Engineer: The target is cytokinin riboside 5'-monophosphate phosphoribohydrolase from Elioraea. Its site is a largely hydrophobic surface of helices and nearby loops.

Target sequence: MSGAVGLFCGANETVSVSFRQAAAAFGRGLAARGLTLVYGGSSRGLMGEAARAARAAGGRVVGVMPRHLVSREHAAADLDELHLVDTLAERKQRMADLSDLFVALPGGVGTLDEALEMITWYDVGLARKPTLFVDVDGFWRPFAAMMAAFAAAGVLRPHLAGAWAVVPDVEAALAEIDRTGAPDRARMERRAQ

Starting binder, 63 residues in three helices: SPTFLKFILAALKEVKGKLTPEEKDDFKDVLKFFKEAYKETDDPEEKKVLKEIIDEIERELKR

A model of the two together, with the target as the first chain:
Amino acid sequence: MSGAVGLFCGANETVSVSFRQAAAAFGRGLAARGLTLVYGGSSRGLMGEAARAARAAGGRVVGVMPRHLVSREHAAADLDELHLVDTLAERKQRMADLSDLFVALPGGVGTLDEALEMITWYDVGLARKPTLFVDVDGFWRPFAAMMAAFAAAGVLRPHLAGAWAVVPDVEAALAEIDRTGAPDRARMERRAQ
Amino acid sequence: SPTFLKFILAALKEVKGKLTPEEKDDFKDVLKFFKEAYKETDDPEEKKVLKEIIDEIERELKR
Repeated sequence: MSGAVGLFCGANETVSVSFRQAAAAFGRGLAARGLTLVYGGSSRGLMGEAARAARAAGGRVVGVMPRHLVSREHAAADLDELHLVDTLAERKQRMADLSDLFVALPGGVGTLDEALEMITWYDVGLARKPTLFVDVDGFWRPFAAMMAAFAAAGVLRPHLAGAWAVVPDVEAALAEIDRTGAPDRARMERRAQ
Repeated sequence: SPTFLKFILAALKEVKGKLTPEEKDDFKDVLKFFKEAYKETDDPEEKKVLKEIIDEIERELKR
């Protein structure tokens, strides 16, 4: 029936209108496709904006949050599921387990850490799930330039070519998700015993 | 911690002296990106690695 997309982004409330519009458009876009949004569980910032937009459009939303951060990160109240875990590492693992691919919207160091760890897991074969960086207003362009310089200098493994991509906007991200397809639900059902 | 920040730092040390003038120009924005990340994190280990990344980029831009 549907696949799941893991979202990494910030919770900072003081962000540009274009960032908020991108988060809302992403949430609506997943809902329109019958795809589940998997995210950090906060009601704040871009996390909250995407989740609210997905829910308002009738989409399924699953949060993953460390127990000790429920109050601090303002856990969203109206999710289809909220998975409570004990550590940030468990949050990343659970989000990865629940998701078929990942999208990074603008965010801080925590967003970068999460997205790059998925790239590392791809590289070593732990999870063959790509990450799309959505370059809203050029936010991820410095990252792309840095990675291109590393590749040109020969310090990146060749396998990383499939692990990540930078797309210009949410519509391009959704088009890429459409092109690569959601996980085959029948395949997942055959694995259940 | 298995953060990718340590990988970035190691890669920066490997590219030392190898950036083209155009790549150096791009790295001015990379420096700004990591400086903002440094301001935003509360984690002492992340701050330490980010400080090293910032210092490494600044040294490269002076070359």

Analyst: All structures and binding effects here are computed, not measured. Initially, binder helix 1 lies against the target's L116, F150 and V155, while helix 2 covers its P142, M146 and A149.

Engineer: What happens with the binder mutations E to F at position 23 and D to L at position 26?

Analyst: Predicted binding is far weaker. The original acids rest against the target's A149 and A145. Larger hydrophobic groups might seem suited to alanines, but no reliable complex emerges.

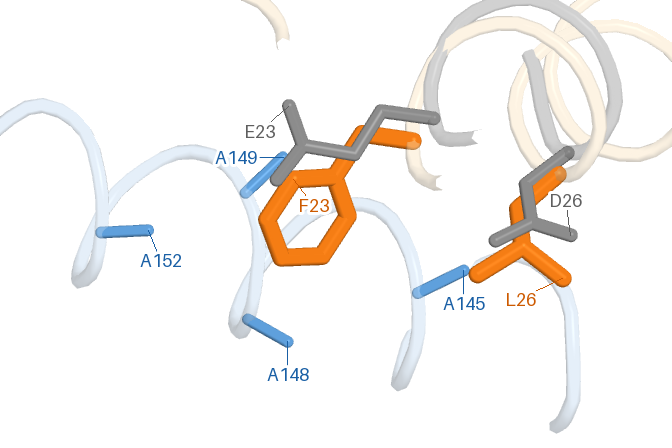
E to F at position 23 and D to L at position 26 near target A145 and A149, with old side chains gray, new ones orange and target residues blue. Each close-up shows one of several predicted models, with close polar atoms joined by dashes; some don't hold up in repeat predictions, and the text doesn't count them.

Engineer: F to W at position 4, with F to Y at position 27?

Analyst: The predicted effect is strongly negative. Binder F4 meets target L116, and F27 meets target M146 and A149. Bigger, more polar rings may fit poorly, though the candidate's placement is uncertain.

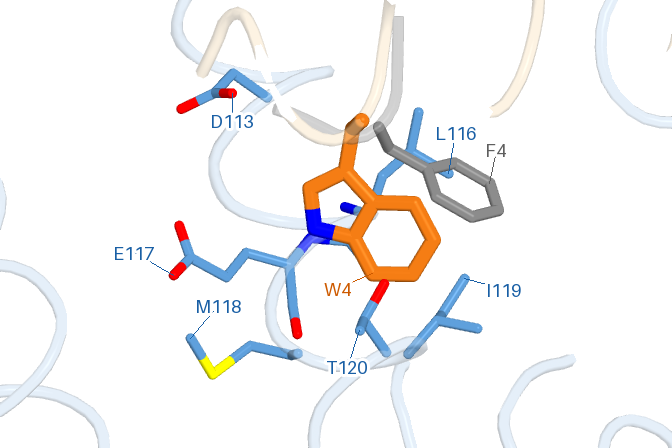
F to W at position 4, overlaid on the earlier pose near target D113 and L116.

Engineer: L to M at position 12?

Analyst: That is predicted to be neutral. Either hydrophobic side chain lies against the target's F150, and leucine stays.

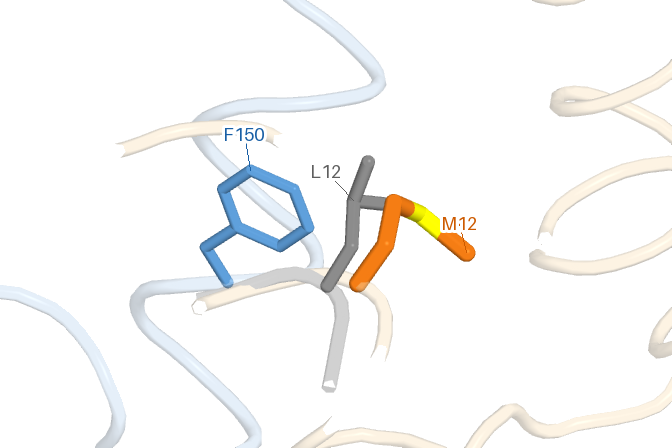
L to M at position 12 beside target F150.

Engineer: F to L at position 7, plus D to M at position 26?

Analyst: The pair is predicted to be highly deleterious. The original residues touch target L156 and A145, respectively. Without a dependable new pose, the cause is unclear.

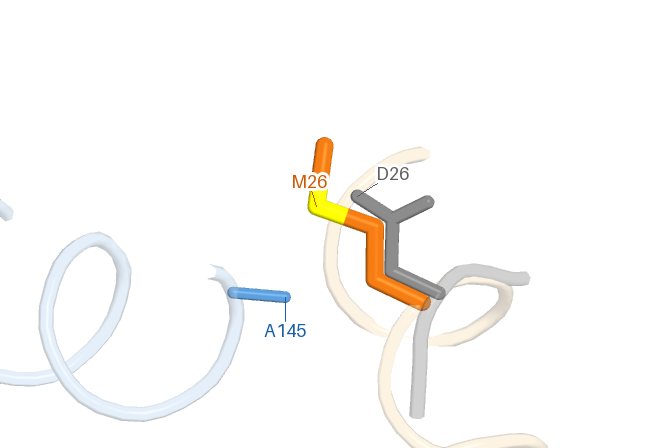
D to M at position 26 beside target A145.

Engineer: How about V to I at position 30?

Analyst: Predicted binding is much weaker, with no convincing docked arrangement. Valine sits against the target's P142 and M146. Isoleucine adds just one carbon, which suggests there is little spare room.

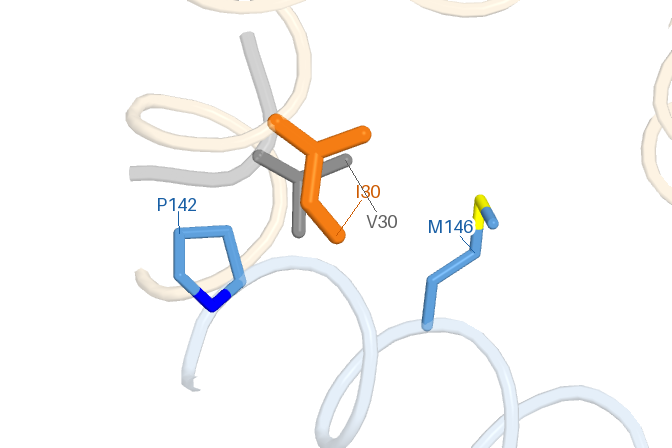
V to I at position 30 near target P142 and M146.

Engineer: F to I at position 4?

Analyst: Predicted binding is about the same. Isoleucine keeps target L116 and adds D113, but binder F7 and I8 lose target L156 and F150, respectively. These changes may cancel out, and phenylalanine stays.

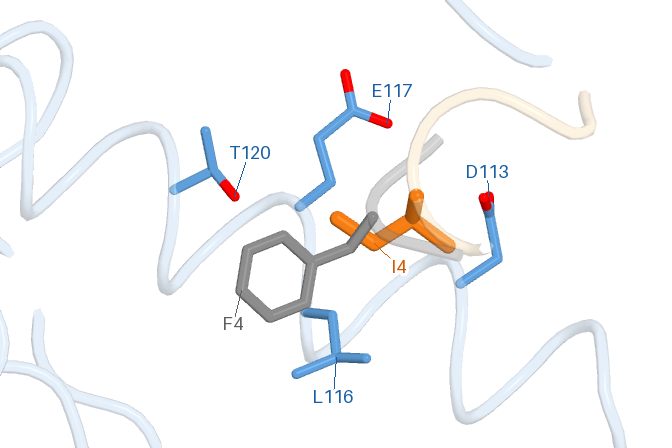
F to I at position 4 near target D113 and L116.

Engineer: A to I at position 11, with V to A at position 30?

Analyst: Together they have a large negative predicted effect. Binder A11 originally touches target F150, and shrinking V30 could leave a gap over target P142 and M146. The model is too uncertain to confirm that.

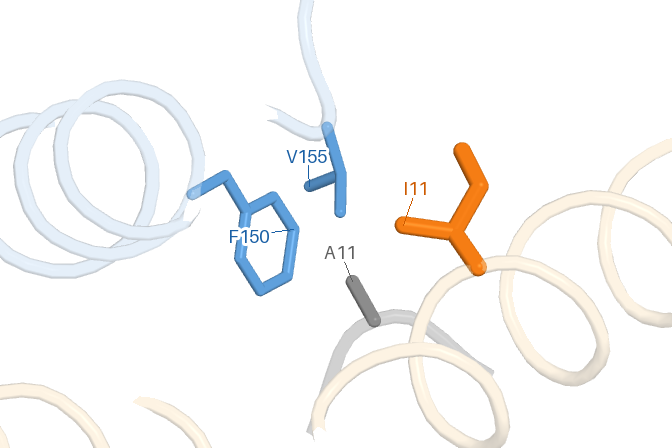
A to I at position 11 near target F150 and V155.

Engineer: I to E at position 8, E to V at position 23 and T to G at position 41?

Analyst: This candidate's predicted binding is far weaker, and its pose unresolved. Binder I8 lies on target M146 and F150, where burying a charge is probably costly. Changing binder E23 beside target A149, or T41 near target V109, may also matter.

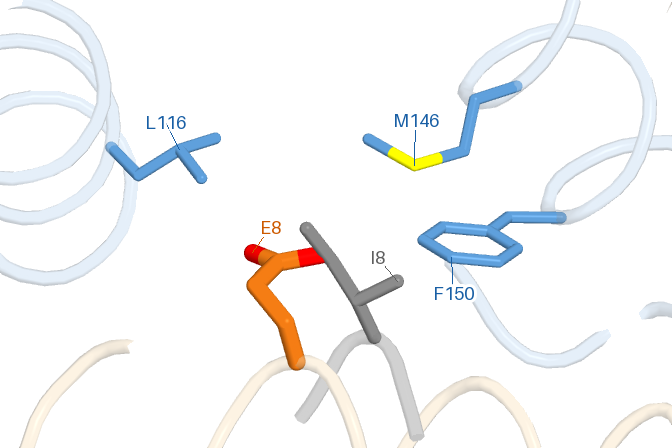
I to E at position 8 near target M146 and F150.

Engineer: F to L at position 34, and E to W at position 40?

Analyst: They are predicted to be severely deleterious. Binder F34 contacts target M146, while E40 only grazes target G108 and V109. Neither replacement can be placed reliably.

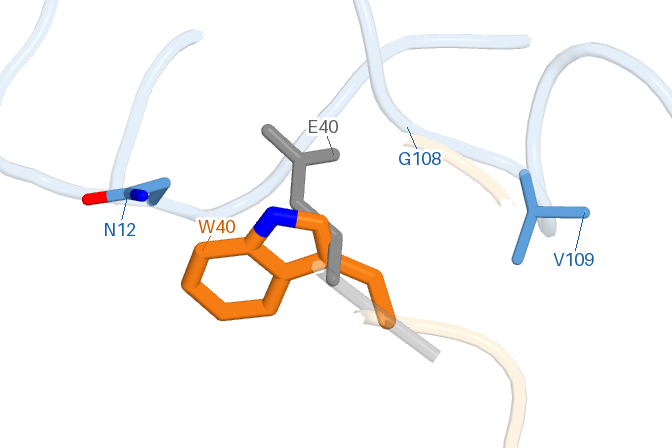
E to W at position 40 near target G108 and V109.

Engineer: F to L at position 4, with A to Y at position 11?

Analyst: The predicted effect is sharply negative, leaving no trustworthy complex. Tyrosine may crowd the target's F150 where alanine fits, but the contact with its L116 could suffer too.

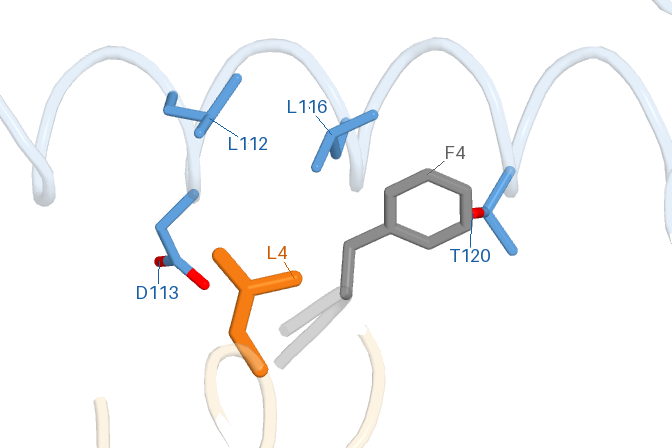
F to L at position 4 near target L116.

Engineer: I to V at position 8, F to W at position 27 and F to M at position 34?

Analyst: Much weaker binding is predicted. All three original residues touch the target's M146, so reshaping them together may disrupt that cluster. Their new contacts are uncertain.

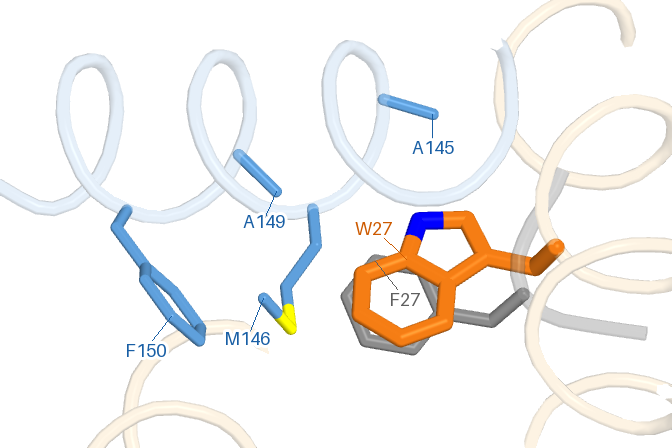
F to W at position 27 near target M146 and A149.

Engineer: A to L at position 11, E to D at position 40 and R to E at position 59?

Analyst: This combination is predicted to be beneficial and becomes the best design so far. Leucine keeps target F150 and also reaches V155 and L156, although binder F7, I8 and V15 each give up a contact. Neither new acid touches the target consistently, so leucine's hydrophobic reach is a plausible explanation, but it is not isolated.

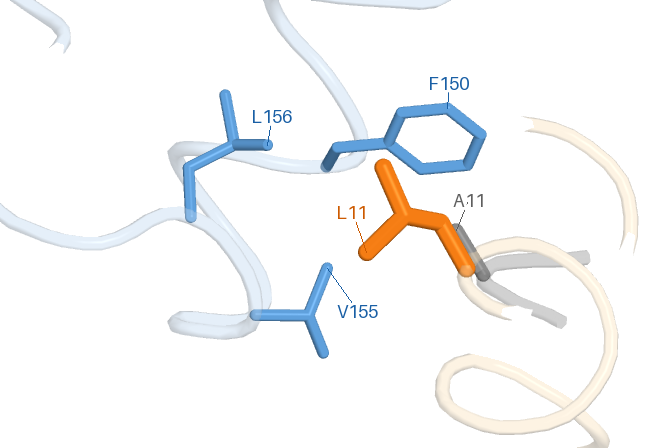
A to L at position 11 near target F150, V155 and L156.

Engineer: From there, L to M at position 11, L to Y at position 12 and F to W at position 33?

Analyst: Predicted binding becomes far weaker. Both leucines meet target F150, and binder F33 nestles among target L112, F139, W140 and P142. Bulkier rings may not fit, but there is no credible pose to check.

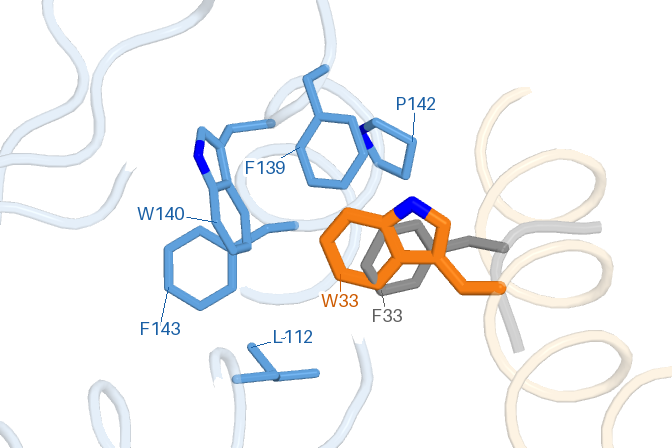
F to W at position 33 near target F139, W140 and P142.

Engineer: E to Q at position 14?

Analyst: The predicted effect is neutral, so glutamate stays. Both residues touch target V155, suggesting the charge matters little. Binder F4 also picks up target E117, without evident benefit.

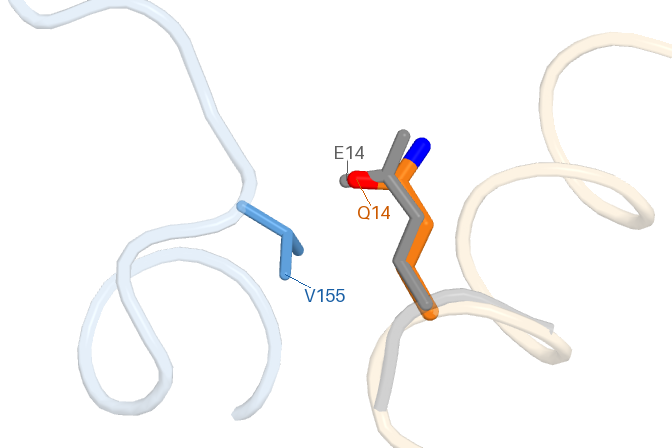
E to Q at position 14 beside target V155.

Engineer: F to H at position 4, E to L at position 23 and D to L at position 29?

Analyst: These are predicted to be strongly deleterious. Binder H4 keeps target L116 and adds E117, and both H4 and L5 gain backbone hydrogen bonds to target D113. Position 23 still meets target A149, but position 29 loosens from target P142, and binder F33 loses target W140. These mixed changes do not readily explain so large a drop.

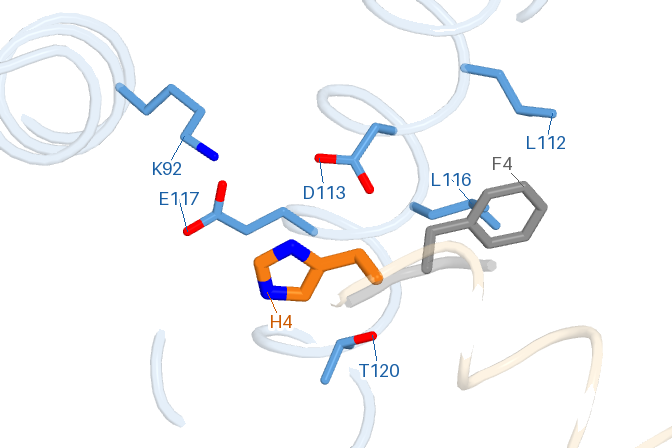
F to H at position 4 near target D113, L116 and E117.

Engineer: E to Y at position 46?

Analyst: Predicted binding is stronger, and the mutation is kept. Tyrosine preserves the contact with target V109 and hydrogen-bonds to target D113. In the starting design, glutamate sits near that same acid, so relief of repulsion probably helps. Binder helix 1 also gains contacts with target L112, L116 and E117.

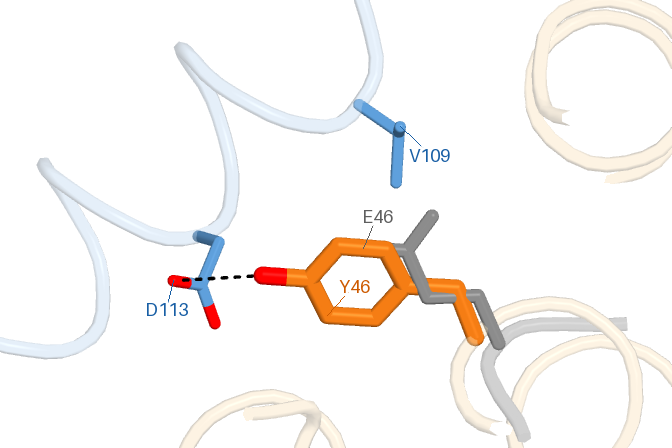
E to Y at position 46 near target V109 and D113.

Engineer: T to R at position 3, with A to F at position 37?

Analyst: The predicted effect is positive, and both carry forward. Where alanine only brushes target V109, phenylalanine covers G108, V109, L112 and F139. Arginine skims target D113, whereas threonine has no lasting contact, and binder L5 gains a backbone hydrogen bond to that acid. Filling the hydrophobic patch may help, though the two contributions cannot be separated.

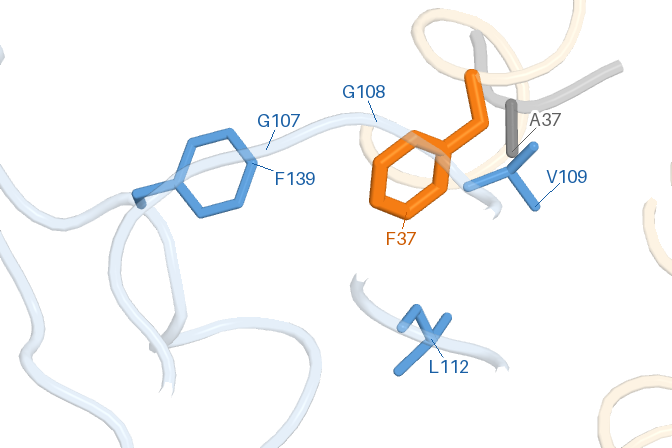
A to F at position 37 near target V109, L112 and F139.

Engineer: F to L at position 4, with F to Y at position 37?

Analyst: Predicted binding is weaker than for the best design so far. Tyrosine hydrogen-bonds to the backbone of target G107 but loses F139. Positions 4 and 5 lose their backbone hydrogen bonds to target D113, while binder F34 and T41 lose target L112 and V109. The new bond apparently cannot compensate.

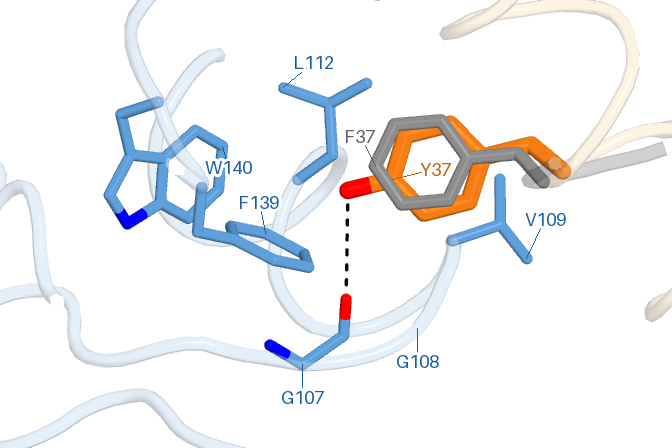
F to Y at position 37 near target G107 and F139.

Engineer: Which design is best overall?

Analyst: The binder carrying R3, L11, F37, D40, Y46 and E59, with a confidently modelled interface and far stronger predicted binding than the start.

Its sequence: SPRFLKFILALLKEVKGKLTPEEKDDFKDVLKFFKEFYKDTDDPEYKKVLKEIIDEIEEELKR

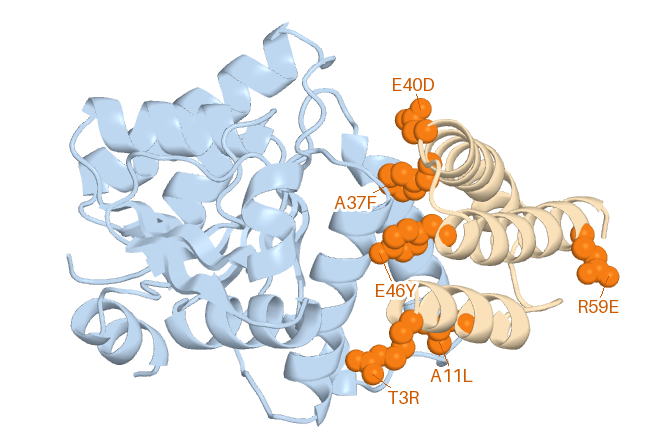
The final complex, with the target pale blue, the binder pale orange and side chains that differ from the start as orange spheres.

Engineer: What does this target want from a binder?

Analyst: The predictions favor broad hydrophobic coverage, with hydrogen bonds to target D113. That means leucine at position 11 against target F150, V155 and L156, phenylalanine at 37 against target V109, L112 and F139, and tyrosine rather than an acid at 46. Of these, only the tyrosine's benefit is isolated. Position 4 accepts phenylalanine or isoleucine against target L116, and position 12 accepts leucine or methionine.

They also favor retaining binder I8, F27, V30, F33 and F34 around target P142 and M146. They argue against isoleucine at 30 and, less certainly because those mutations come in combinations, against a charge at 8 or bulkier rings at 4, 27 and 33.